Substitutions in a minibinder against a Maricaulaceae response regulator

The target was a two-component system response regulator of unclassified family from Maricaulaceae, or possibly a single domain of it.

Target sequence: MAKNIRLLLVEDDESDAFLTKRAFAEMKGTNLMHVPGGQAALDALRSSRFDILLLDLNMPGLSGHEVIHALRDRQDPELVPVIVFSSSNQPGDVDRAYEAGANAYLRKPDSLGGYQQVADAVCRFWRDNAEFPGRH

Starting binder sequence: DKEREEKREALREALNELFSVLAEYIKSLQEVKDNGGGEKEKEEVERRSKKSMISSFARYRAALKALQ

All structures were computed, and each outcome was judged from the predicted complex rather than measured.

The first mutant changed the binder from R to N at position 8 and from L to F at position 22, both in helix 1. R8 had formed a salt bridge with target E78, and L22 had rested against target V122 and F125. Predicted binding was essentially unchanged, so the starting design remained the reference, the best design so far and the parent of the next mutant. Binder F22 additionally reached target I83, while N8 lost the salt bridge. The effects may have been small or may have cancelled.

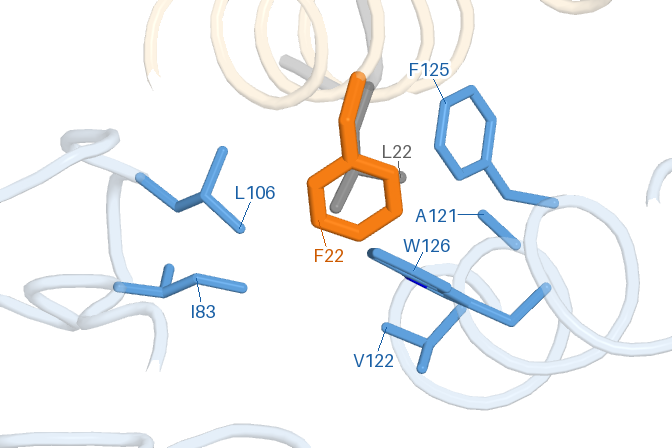
L to F at position 22, with the old side chain in gray, the new one in orange and target residues, including I83, V122 and F125, in blue. Dashes in these pictures mark polar contacts in a single prediction; some don't hold up in repeat predictions, and the text doesn't count them.

K to A at position 42 in helix 2 was paired with Q to M at position 68, the C terminus. Neither original residue had consistently touched the target. The mutant ranked level with the reference. The new side chains made no lasting contact either, which probably explains the tolerance.

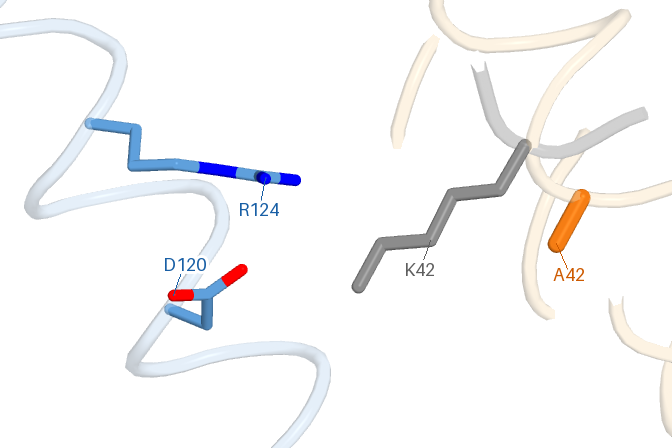
K to A at position 42, shown with target D120 and R124.

In helix 2, M to T at position 53 was combined with Y to L at position 60. M53 had lain against target F125, whereas Y60 had no regular partner. Predicted binding was weaker, and the binder could not be placed reliably. Short, polar threonine may have covered the F125 ring poorly, although the loss of Y60 could also have mattered.

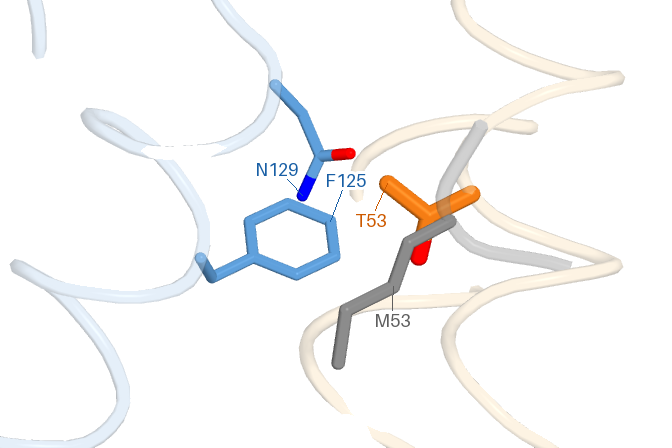
M to T at position 53, shown with target F125 and N129.

R to N at position 8 was tried again, now with I to M at position 54 in helix 2. R8 had paired with target E78, and I54 had touched target F132. The modelled interface neither improved nor deteriorated. Neither new residue held a contact, suggesting that both original interactions were dispensable.

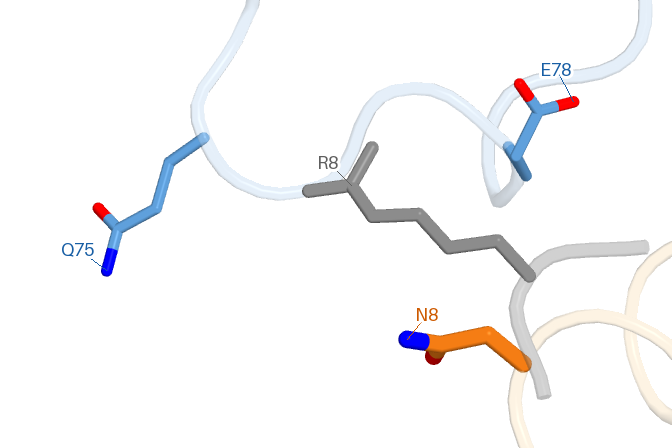
R to N at position 8, shown with target Q75 and E78.

The next mutant carried F to L at position 19 in helix 1 and R to E at position 61 in helix 2. F19 had sat among target I52, P81, I83, N103 and W126, while R61 had grazed target N129 and A130. Predicted binding was about the same. L19 kept all the partners of F19 except I52, and E61 met target R135. This largely nonpolar patch apparently did not require an aromatic ring.

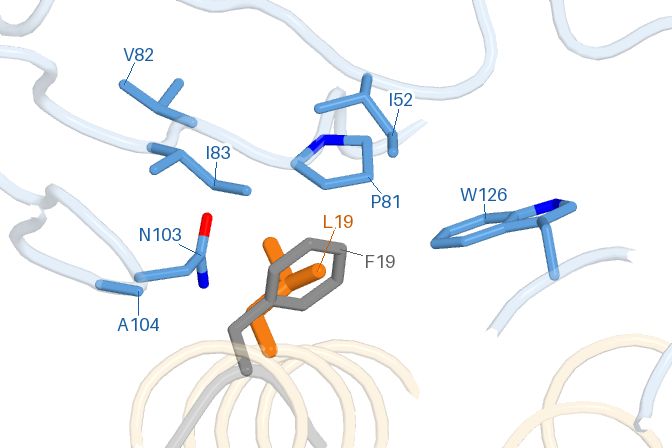
F to L at position 19, with target residues including I52, P81, I83 and W126.

L to Q at position 15 and N to A at position 16 altered neighbours in helix 1. L15 had contacted target P81, and N16 had hydrogen-bonded to target N103. The ranking scarcely moved. Q15 still lay against P81, whereas A16 only brushed N103, so that hydrogen bond seemed to be nonessential.

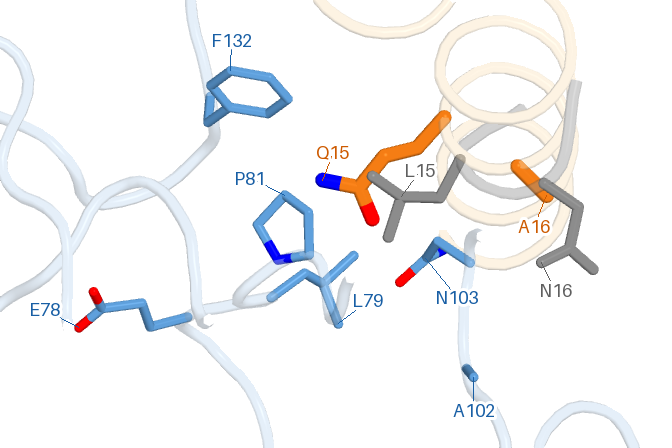
L to Q at position 15 and N to A at position 16, with target residues including P81 and N103.

Further along helix 1, L to V at position 22 accompanied Y to R at position 25. L22 had touched target V122 and F125, and Y25 had covered target A121. The pair was predicted to diminish binding, and no dependable binding mode emerged. A shorter side chain and a new charge could each have suited this nonpolar face of the target helix poorly.

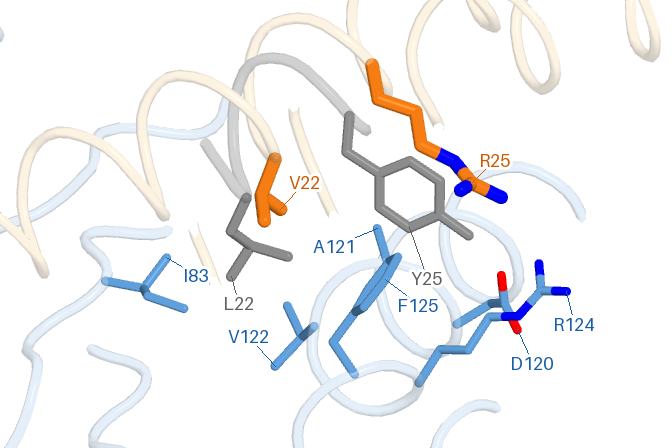
L to V at position 22 and Y to R at position 25, with target residues including A121, V122 and F125.

Another helix 1 mutant combined S to H at position 20 with I to K at position 26. S20 had made marginal contact with target N103, while I26 had nestled against target L106, V118 and A121. Predicted binding was much weaker, and the binder's placement was uncertain. The cost of burying a charged lysine among nonpolar residues was the likeliest cause, though the histidine was not tested separately.

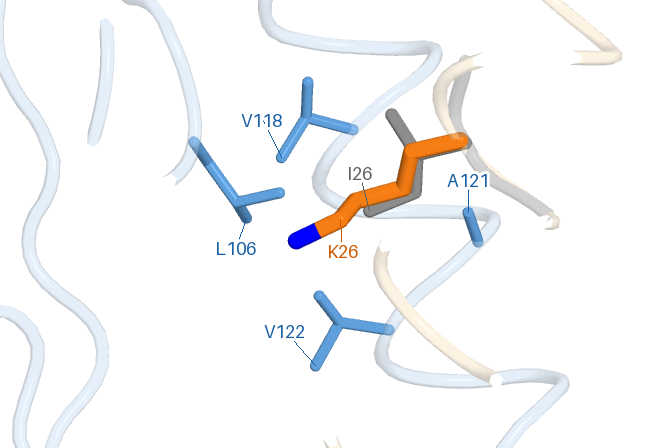
I to K at position 26, with the mutant superimposed on the reference pose beside target L106, V118, A121 and V122.

L to W at position 22 was joined by M to H at position 53. Both original residues had contacted target F125, and L22 had also met target V122. The mutant ranked lower and yielded no trustworthy arrangement of the complex. Tryptophan may have been too bulky, or histidine too polar, for the space around F125.

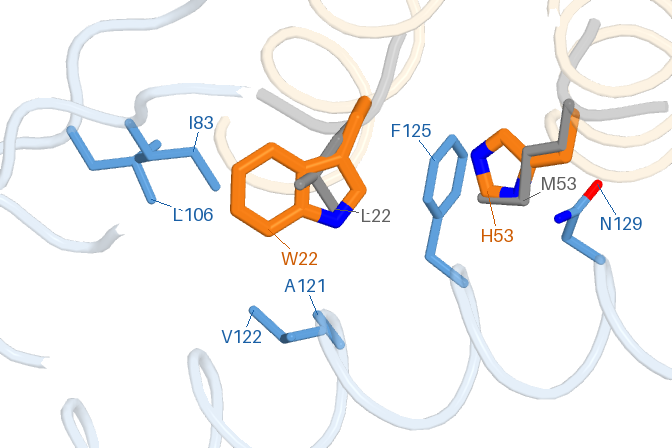
L to W at position 22 and M to H at position 53, with target residues including V122 and F125.

L to I at position 22 was then tested with I to V at position 54. L22 had leaned on target V122 and F125, and I54 on target F132. Predicted binding was unchanged. The binder shifted, with V54 still on F132, I22 now against target A121, and binder K33 forming a salt bridge to target D110 and a hydrogen bond to S111. These polar contacts may have offset the altered packing.

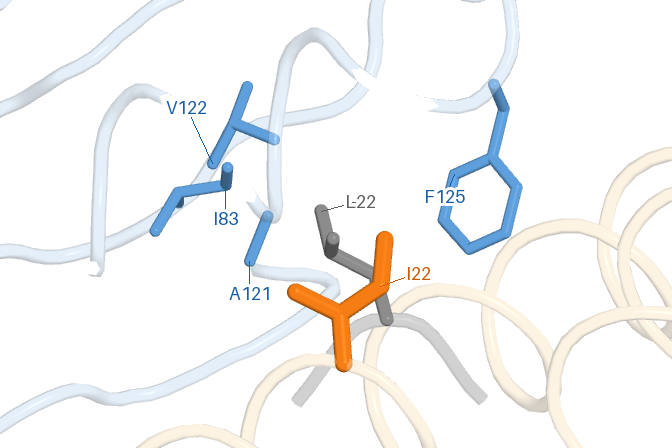
L to I at position 22, shown with target I83, A121, V122 and F125.

R to Q at position 12 in helix 1 came with F to R at position 57 in helix 2. R12 had formed a salt bridge with target E78 but lay near the similarly charged target R72. F57 had contacted target F125, W126 and N129. The mutant ranked alongside the reference, still the starting design. Q12 met target L79, and R57 retained only N129. Relief of charge repulsion may have balanced the loss of aromatic packing.

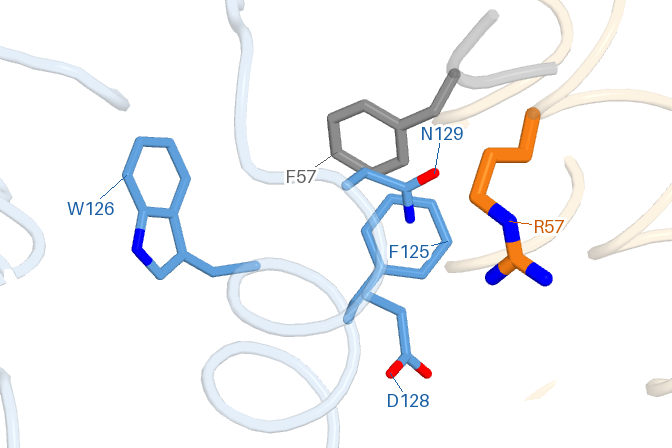
F to R at position 57, with target residues including F125, W126 and N129.

R to M at position 12 was next combined with L to M at position 15. R12 had been close to both E78 and R72 of the target, and L15 had touched target P81. Predicted binding was stronger, and this mutant became the reference. M12 lay against target R72 and L79, M15 spanned target L79, P81 and N103, and binder R8 gained a hydrogen bond to the backbone of target D76. The flexible, uncharged side chains probably covered this loop region better while removing the repulsion, but their separate contributions were unresolved.

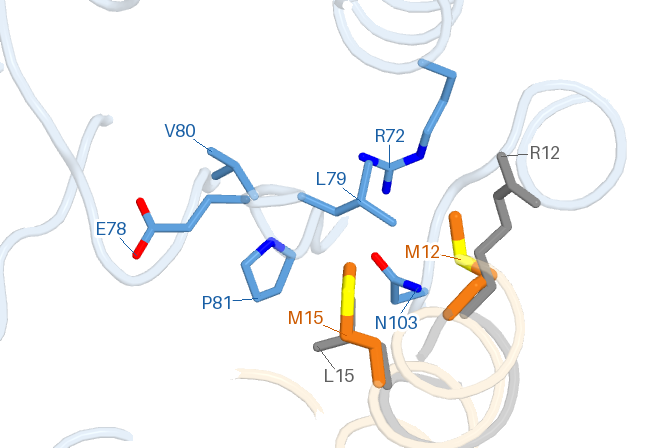
R to M at position 12 and L to M at position 15, with target residues including R72, L79, P81 and N103.

On this background, A to M at position 23 in helix 1 was paired with Y to D at position 60. A23 had lightly touched target A104 and L106, as Y60 had target P81 and W126. Predicted binding was sharply reduced, and the complex could not be modelled with confidence. Methionine may have crowded the target strand, and aspartate may have been unfavorable beside nonpolar residues or within the binder's helix.

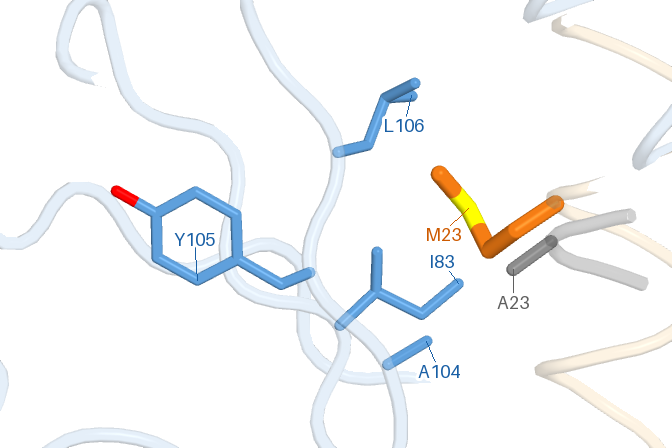
A to M at position 23, shown with target I83, A104, Y105 and L106.

Y to S at position 60 and L to E at position 67 both fell in helix 2. Y60 had skimmed target P81 and W126, and L67 target P77. The modelled interface deteriorated. Neither replacement engaged the target, and although helix 1 gained contacts, binder F19 lost target I52 and binder F57 lost target W126. Every mutant lacking Y60 had ranked lower, hinting that it supported nearby packing, but each had carried a second substitution.

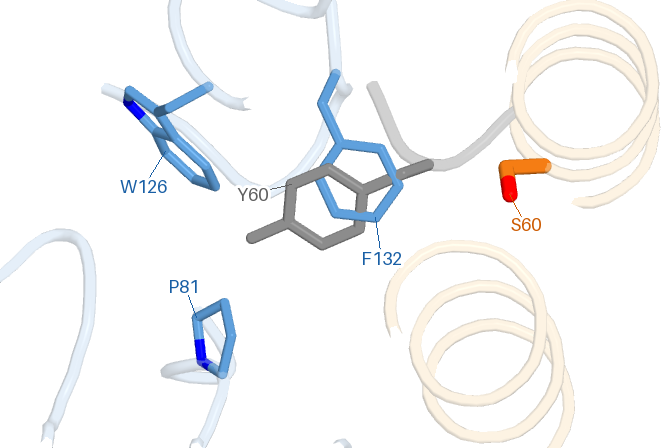
Y to S at position 60, shown with target P81, W126 and F132.

L to K at position 18 in helix 1 was introduced with A to E at position 58 in helix 2. L18 had rested on target F125, and A58 had been at the edge of target F132. The mutant ranked lower. K18 still reached F125, while E58 had no stable partner. The contacts offered little explanation, although a charged residue may have been a poorer neighbour for the aromatic ring.

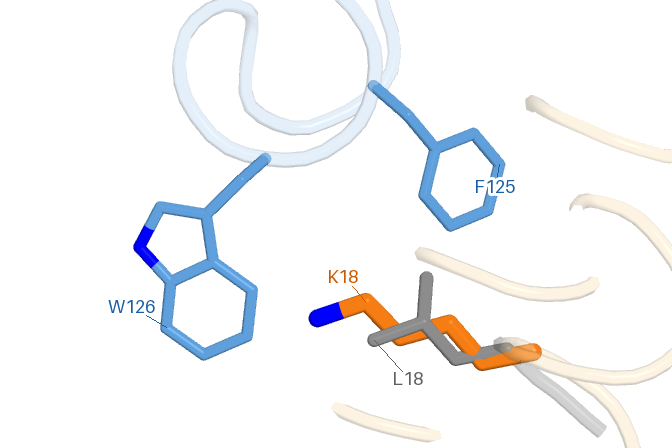
L to K at position 18, shown with target F125 and W126.

F to M at position 19 was combined with F to W at position 57. In the reference, F19 had contacted target I52, P81, I83 and N103, and F57 target F125, W126 and N129. The pair was predicted to boost binding, and both substitutions entered the reference. M19 exchanged target I52 for W126. W57 kept the earlier partners, added target A130 and hydrogen-bonded to the backbone of F125. Tryptophan offers a larger ring system and an NH donor that phenylalanine lacks, which plausibly helped, though the adaptable methionine may also have contributed.

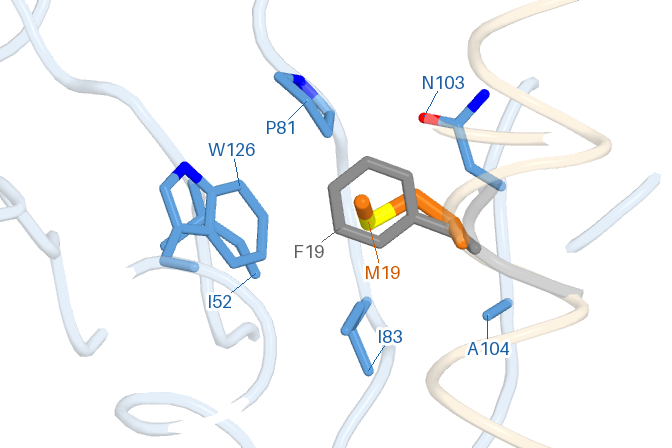
F to M at position 19, with target residues including P81, I83, N103 and W126.

K to R at position 27 in helix 1 was made together with L to R at position 64 in helix 2. K27 had only just reached target Y105, and L64 had lacked a persistent contact. Predicted binding was improved, and the mutant replaced the reference. R27 and R64 hydrogen-bonded to the backbones of target Y105 and L79, respectively. Binder M19 also picked up target I52, and binder Y60 settled against target P81. Arginine's reach and hydrogen-bond donors probably suited exposed backbone carbonyls, though either substitution could have dominated.

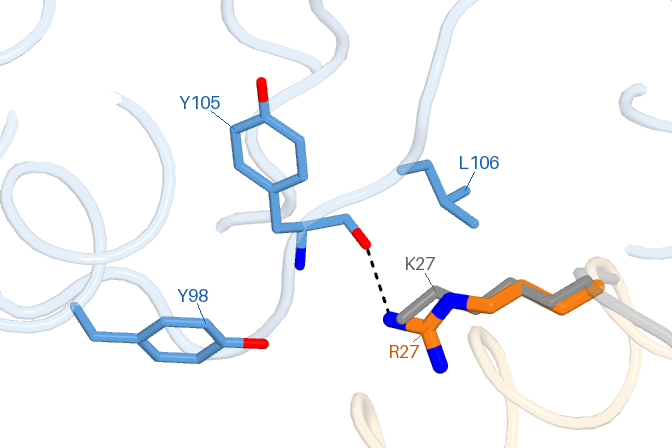
K to R at position 27, shown with target Y98, Y105 and L106.

I to P at position 54 was paired with R to F at position 61. By now I54 touched target H136, while R61 hydrogen-bonded to the backbone of target N129 and lay against P133. Predicted binding was reduced. P54 made no lasting contact, F61 met target F132 instead, and the newly gained contacts of binder M19 and Y60 disappeared. Proline may have distorted helix 2. The lost hydrogen bond could also have mattered, although glutamate at position 61 had been tolerated before that bond formed.

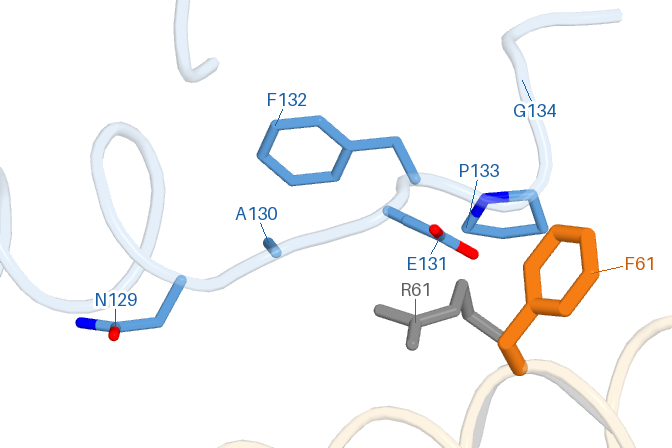
R to F at position 61, with target residues including N129, F132 and P133.

Q to V at position 30 in helix 1 was tested with I to Y at position 54. The backbone of Q30 had hydrogen-bonded to target Q117, and I54 had contacted target H136. Predicted binding was about the same, and the reference was retained. V30 only grazed target G114, Q117 and V118, as Y54 did target P133. Contacts gained elsewhere on helix 1 may have balanced those lost on helix 2.

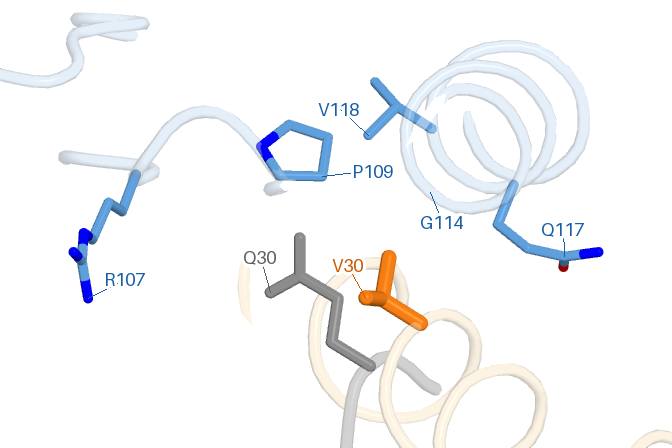
Q to V at position 30, with target residues including G114, Q117 and V118.

The best design therefore carried M12, M15, M19, R27, W57 and R64. It ranked far higher than the starting design, and its interface was predicted with confidence.

Final binder sequence: DKEREEKREALMEAMNELMSVLAEYIRSLQEVKDNGGGEKEKEEVERRSKKSMISSWARYRAARKALQ

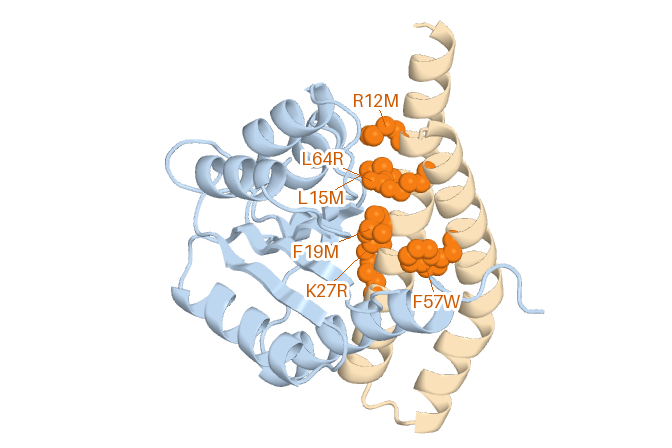
The whole final complex, with the target in pale blue, the binder in pale orange and side chains that differ from the start as orange spheres.

Overall, the predictions favored a nonpolar core in which binder L18, L22, Y25, I26 and M53 covered the target helix bearing V118, A121, V122 and F125. Position 22 accepted phenylalanine or isoleucine, and position 19, facing target P81, I83 and W126, accepted phenylalanine, leucine or methionine. The higher-ranking designs added flexible, uncharged side chains at positions 12 and 15 over target L79 and its neighbours, and paired M19 with a tryptophan at position 57 that both packed against the target and bonded to its backbone. Around this core, they placed arginines at positions 27 and 64 within reach of the target backbone. Binder positions 8, 16, 30, 42 and 68 appeared tolerant, as did position 54 apart from proline.

The predictions disfavored mutants with charges at binder positions 18, 25 or especially 26, valine or tryptophan at 22, polar residues at 53, a long side chain at 23, proline at 54, or loss of the tyrosine at 60. Because every substitution was made as part of a pair, these preferences for individual positions remained inferences.